Q: The target is a DUF3006 domain-containing protein from Bacillota: MHTGIIDRFENRFAIIEYKDGSTKVMKKTRLPSDAQIGDQLFFHDDHSITIDTMGTAQLKKEIDTLADDLFEE

The starting nanobody, numbered sequentially, is: QVQLVESGGGLVQAGGSLRLSCAASGRTSSIYVAGWFRQAPGKEREFVAVVWLGSGTTDYAHSVKGRFTISRDNAKNTVYLQMNSLKPEDTAVYYCAVLARQSLGKIEAYWGQGTQVTVSS

In silico complex, binder last:
Amino acid sequence: MHTGIIDRFENRFAIIEYKDGSTKVMKKTRLPSDAQIGDQLFFHDDHSITIDTMGTAQLKKEIDTLADDLFEE
Amino acid sequence: QVQLVESGGGLVQAGGSLRLSCAASGRTSSIYVAGWFRQAPGKEREFVAVVWLGSGTTDYAHSVKGRFTISRDNAKNTVYLQMNSLKPEDTAVYYCAVLARQSLGKIEAYWGQGTQVTVSS
């Protein structure tokens, strides 16, 4: 099992970034139907793909904290 | 590493408009948040506008609200600042900044070199 993050969508494809900095292209139909840009994903040994909801929430919180600190009056 | 290049600055008369662009190039990882700052001579850099690239949520400094609009084109990795009803006090170097993840997995701020905006009375 390894992890990745949805970087963006292009037409019928998703661009996935892995922790080593590499990217892969795959069809959106390979992803859970509720997957969104910024979601962290688990890639299981049986080739299934699930959303890491806890990791996604932690990433969002980290980003919001950094943004609130940086972009303030 | 991500590189940000601002453009669209220049000299404009009060009441005029300018559109700034911030293009991301080089190794582009996930960019999560983008925004604009400005710094006038002898003053501290100040926040102008911000957009969350996923949700599209925006926020603005009070002094520019209603006059400036931040927007994005994710397909082009470009963020814009539409500046209307410009005033002499808007004169500054405008900087683009982003929160992005690089190959080491940490999220950091990255800055452009700035573009000069001069508003004459």

A: All structures and binding outcomes here are computed predictions, not measurements.

Q: What does Tyr32Trp/Ile107Pro do to the binder?

A: Tyr32 in CDR1 rests on target Ile63, and Ile107 in CDR3 on the target's helical Glu62, Ile63 and Leu66. Predicted binding is greatly reduced, and no reliable complex emerges. Tryptophan's bulk or proline's rigid backbone could be responsible.

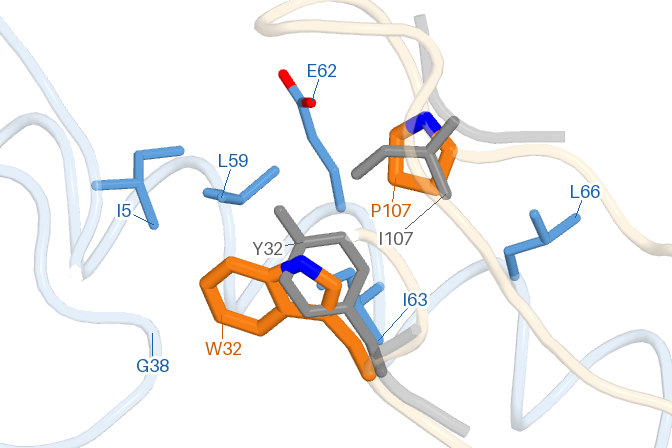
Tyr32Trp/Ile107Pro near target Glu62, Ile63 and Leu66, with old side chains gray, new ones orange and target residues blue. Here and below, any dashes link polar atoms that lie close in one sampled model; the description keeps to bonds found in a majority of the models.

Q: And Val33Pro/Ala109Val?

A: Val33 in CDR1 touches target Ala67 and Phe71, while Ala109 in CDR3 grazes target Leu70. The pair ranks lower. Pro33 adds target Ile63 and Val109 settles against Leu70, but binder Arg27 and Ser30 lose hydrogen bonds to target Gly21 and Glu17, respectively. Proline may shift CDR1.

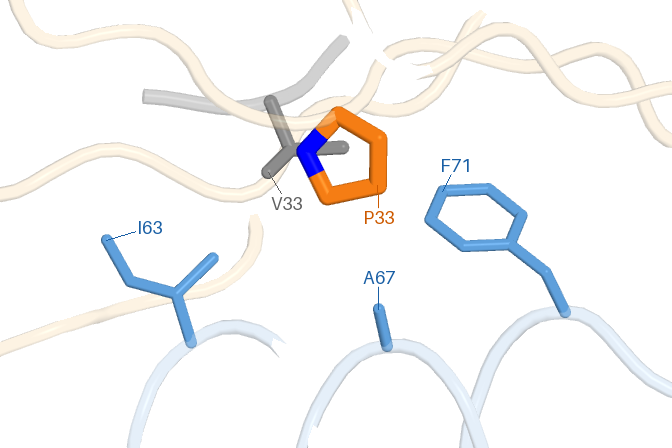
Val33Pro beside target Ile63, Ala67 and Phe71.

Q: What about Val50Trp?

A: Val50 in CDR2 lies against target Phe71. Predicted affinity is far lower, with the binder's placement uncertain. Tryptophan probably crowds the space that ring needs.

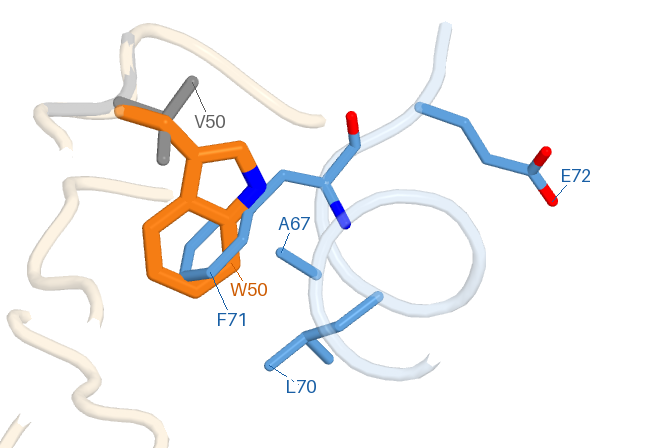
Val50Trp overlaid on the earlier pose, near target Leu70 and Phe71.

Q: How does Val33Tyr fare?

A: It replaces the valine on target Ala67 and Phe71. Predicted binding is essentially unchanged, so valine stays. Tyrosine keeps those contacts, reaches target Ile63 and hydrogen-bonds to target Asp64. Salt bridges appear elsewhere, but some hydrogen bonds vanish, including binder Trp52's to Asp64, so gains and losses may cancel.

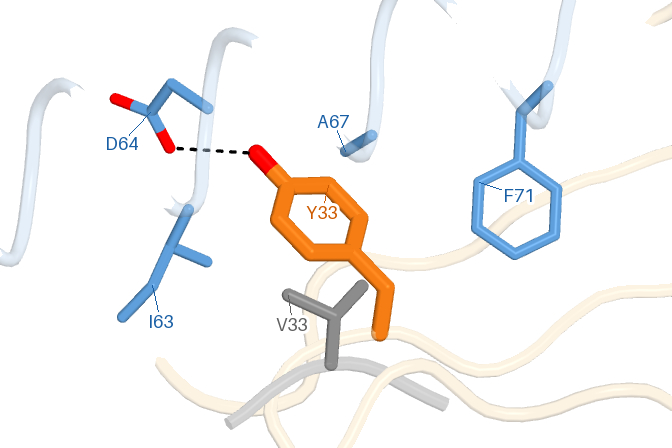
Val33Tyr with target Ile63, Asp64, Ala67 and Phe71.

Q: What happens with Tyr32Ala/Val33Ile?

A: The original residues cover target Ile63, Ala67 and Phe71. This variant ranks far lower and has no dependable pose. Removing the ring may cost packing, though isoleucine's effect cannot be separated.

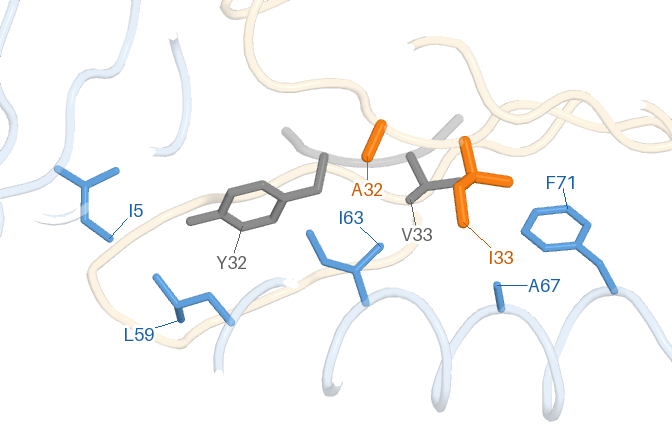
Tyr32Ala/Val33Ile near target Ile63, Ala67 and Phe71.

Q: And Arg27Tyr/Val50Ala?

A: Arg27 in CDR1 hydrogen-bonds to the backbone of target Gly21, and Val50 meets target Phe71. Predicted binding is sharply reduced, leaving the complex unresolved. Losing the polar contact or the hydrophobic support could explain it.

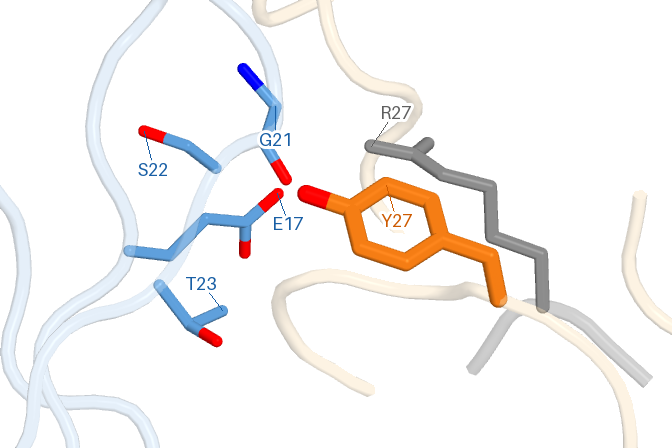
Arg27Tyr overlaid on the earlier pose, near target Glu17 and Gly21.

Q: What does Val33Gln do?

A: Valine offers target Ala67 and Phe71 a nonpolar surface. Glutamine ranks far lower, without a trustworthy pose. Its flexible, polar side chain may be costly to bury there.

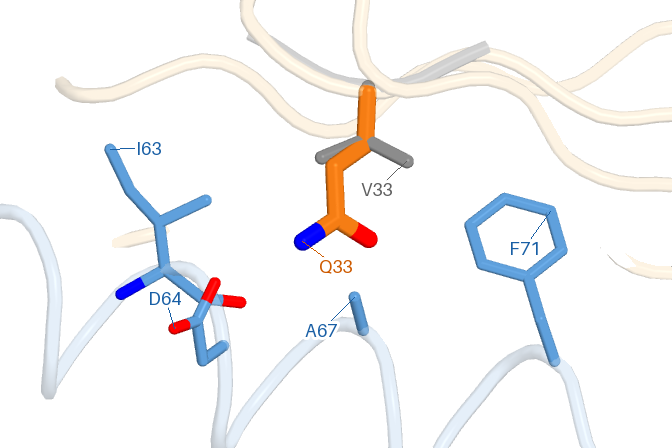
Val33Gln overlaid on the earlier pose, near target Ala67 and Phe71.

Q: How about Ile107Val?

A: Ile107 touches target Glu62, Ile63 and Leu66. Predicted binding is improved, making this the running best. Valine retains only Leu66, but salt bridges form from binder Arg27 to target Glu17 and from binder Arg101 to target Asp7 and Glu17. Hydrogen bonds from Arg27 to target Gly21 and binder Ser30 to Glu17 disappear. The smaller side chain may let the loops settle toward this acidic patch.

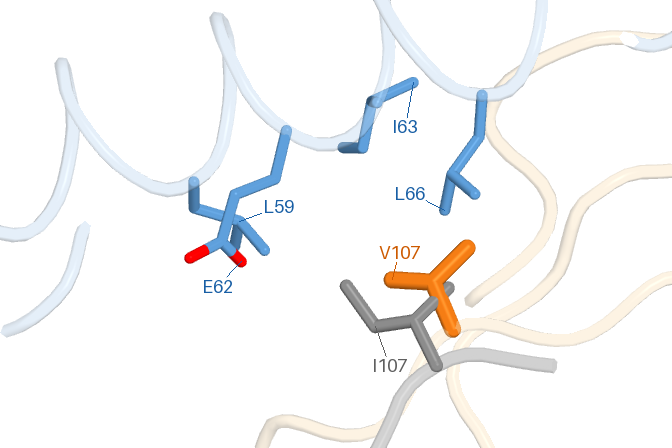
Ile107Val beside target Glu62, Ile63 and Leu66.

Q: With Val107 carried forward, what does Arg101Gly do?

A: Arg101 in CDR3 lies on target Ile5 and pairs with target Asp7 and Glu17. Predicted affinity is much lower, with no convincing complex. Glycine can supply neither charge nor comparable packing, and may loosen the loop.

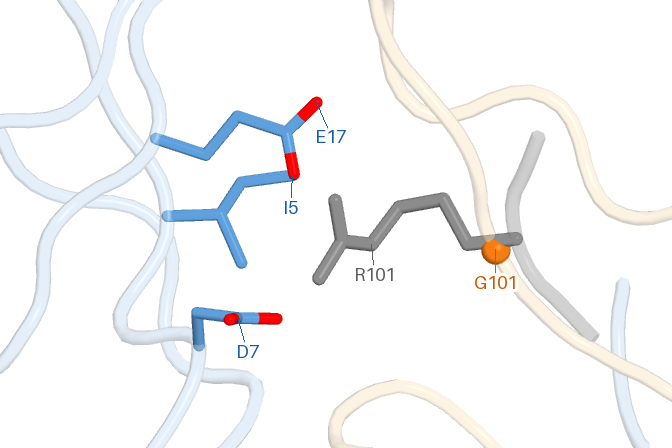
Arg101Gly with target Ile5, Asp7 and Glu17.

Q: And Ser29Ile/Leu99Lys?

A: Ser29 in CDR1 hydrogen-bonds to target Asp7 and touches target Arg8. Leu99 in CDR3 contacts target Leu66, Ala67, Leu70 and Phe71. The variant ranks far lower and cannot be placed reliably. A lost hydroxyl and a buried charge are both plausible causes.

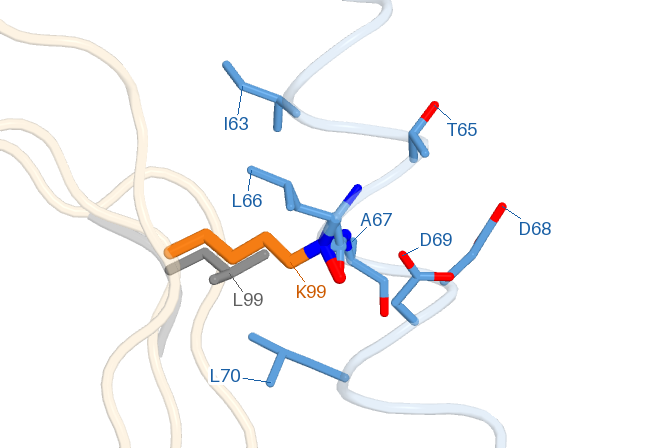
Leu99Lys near target Leu66, Ala67 and Leu70.

Q: What comes of Tyr32Glu?

A: Tyr32 leans on target Ile63. Predicted binding is reduced. Glutamate still touches Ile63, but binder Arg101 leaves target Ile5, Asp7 and Glu17 for target Gly38 and Leu59. The added negative charge may draw the arginine away from its salt bridges.

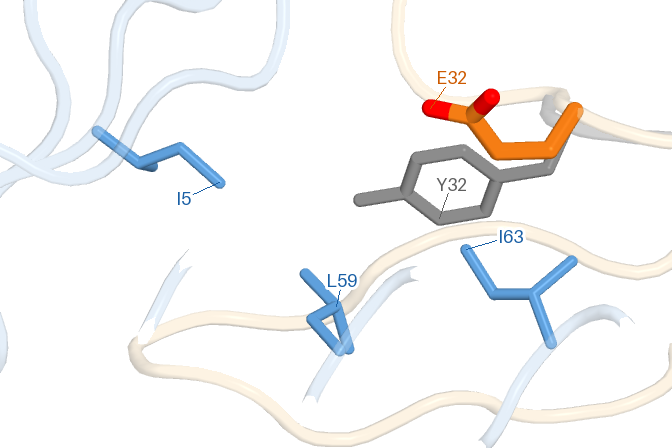
Tyr32Glu with target Ile5, Leu59 and Ile63.

Q: What about Arg27Tyr/Ala97Val?

A: Arg27 now pairs with target Glu17, while Ala97 in CDR3 just brushes target Phe71. Predicted affinity is far lower, and the pose is uncertain. Tyrosine cannot keep the salt bridge, a likely cost, though this trial isolates neither substitution.

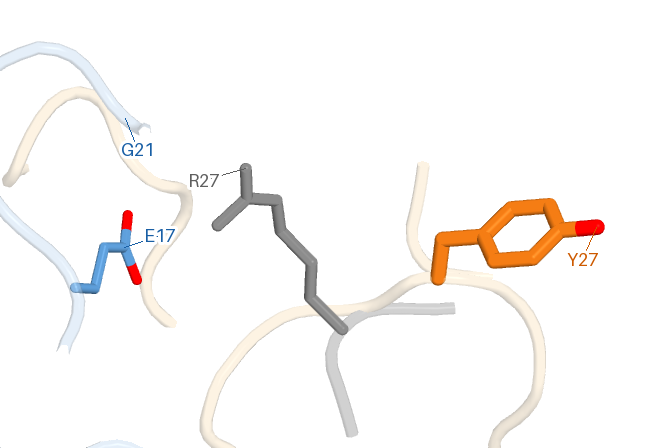
Arg27Tyr overlaid on the earlier pose, beside target Glu17 and Gly21.

Q: How does Ala34Gly/Val107Leu compare?

A: Ala34 in CDR1 skims target Phe71, and Val107 contacts target Leu66. The pair ranks far below the running best, with no credible arrangement. Glycine may destabilize the base of CDR1, or leucine may fit poorly against the helix.

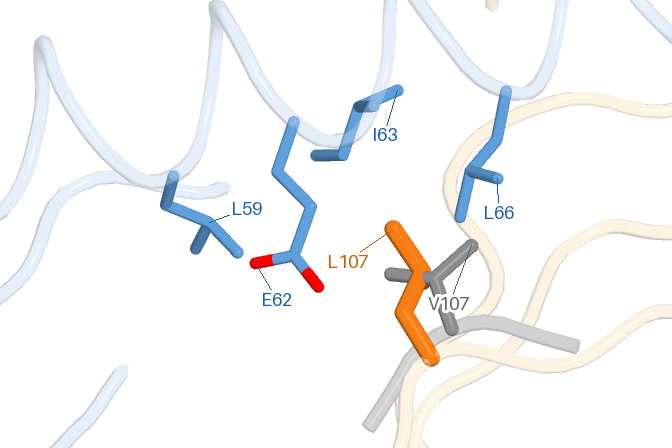
Val107Leu near target Glu62, Ile63 and Leu66.

Q: And Leu99Val/Gly105Asp?

A: Leu99 touches target Leu66, Ala67, Leu70 and Phe71, while Gly105 in CDR3 hardly reaches target Leu59. Predicted binding is greatly improved, and both substitutions join the running best. Val99 sits on target Ile63, Leu66 and Ala67, and Asp105 forms a salt bridge with target Lys19. Binder Phe47, Arg101 and Leu104 gain contact with target Glu73, Leu59 and Thr3, respectively. The charge pair, a better-seated CDR3 or both may account for the gain.

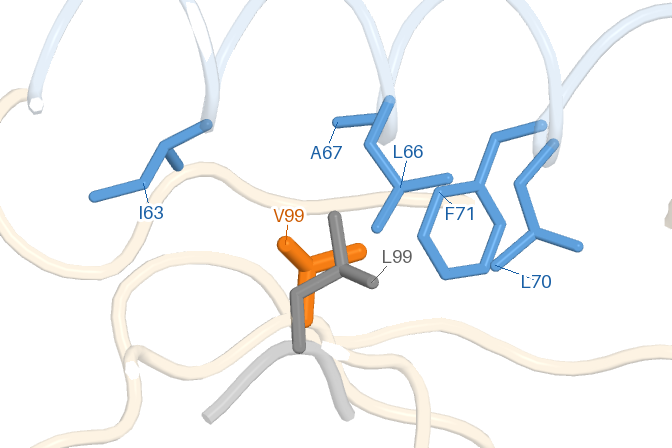
Leu99Val among target Ile63, Leu66, Ala67, Leu70 and Phe71.

Q: On that background, what does Val33Met do?

A: Val33 still meets target Ala67 and Phe71. Methionine ranks far lower. It keeps those contacts, but binder Val99 trades target Ile63 for Phe71, binder Trp52 loses its hydrogen bond to target Asp64, and binder Ser29 loses packing against target Asp7. It may displace its neighbors, though the contacts do not fully explain so large a drop.

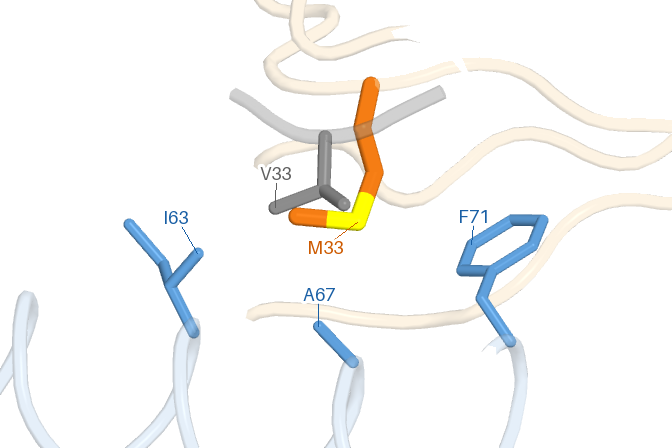
Val33Met beside target Ile63, Ala67 and Phe71.

Q: What does Arg101Gly do in this setting?

A: Arg101 now touches target Ile5 and Leu59 while bridging to target Asp7 and Glu17. Predicted binding is again greatly reduced, with no reliable pose. Binder Asp105's salt bridge apparently cannot compensate.

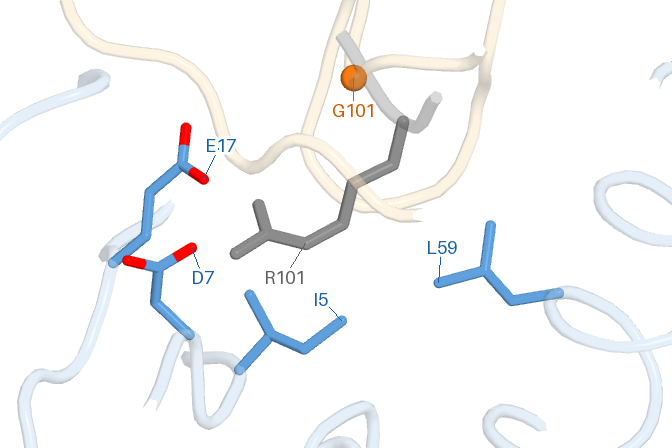
Arg101Gly with target Ile5, Asp7, Glu17 and Leu59.

Q: And Ala97Val/Leu104Gly?

A: Ala97 rests against target Phe71. Leu104 in CDR3 covers target Thr3, Gly4, Ile5, Tyr18 and Lys19, and its backbone hydrogen-bonds to target Gln40. Predicted affinity is lower. Val97 keeps Phe71, but Gly104 only grazes the target. Binder Arg101 loses target Leu59, and binder Val107 loses target Glu62 and Leu66. Leucine probably anchors the loop, though Val97 may share the blame.

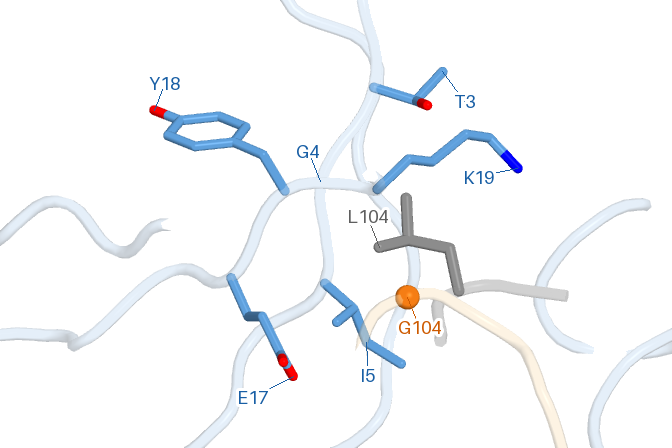
Leu104Gly near target Thr3, Ile5, Tyr18 and Lys19.

Q: Which design ranks highest overall?

A: Leu99Val/Gly105Asp/Ile107Val ranks far above the start, with a confidently predicted interface: QVQLVESGGGLVQAGGSLRLSCAASGRTSSIYVAGWFRQAPGKEREFVAVVWLGSGTTDYAHSVKGRFTISRDNAKNTVYLQMNSLKPEDTAVYYCAVVARQSLDKVEAYWGQGTQVTVSS

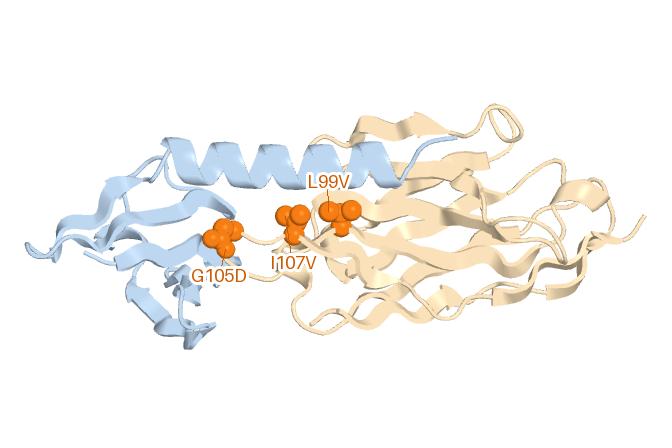
The final complex, with the target pale blue, the binder pale orange and the substituted side chains as orange spheres.

Q: What does this target want from a binder?

A: The predictions favor hydrophobic cover along the target's Ile63, Leu66, Ala67, Leu70 and Phe71. The binder supplies compact valines at 33, 50, 99 and 107, alongside aromatic Tyr32, Trp52 and framework Phe37, Phe47 and Trp111. Of those aromatics, only Tyr32 is varied, so the others' roles rest on modelled contacts.

Around the target's strands, the predictions favor complementary charges, most clearly binder Arg101 against target Asp7 and Glu17. Paired substitutions also suggest value in binder Arg27 facing Glu17, Ser29's hydroxyl facing Asp7, Asp105 facing target Lys19, and a hydrophobic anchor at Leu104.

They disfavor glycine at binder position 101, a negative charge at 32, tryptophan at 50, and glutamine or methionine at 33, although tyrosine is tolerated there. Proline at 33 or 107 and lysine at 99 also look risky, but each appears only alongside another substitution.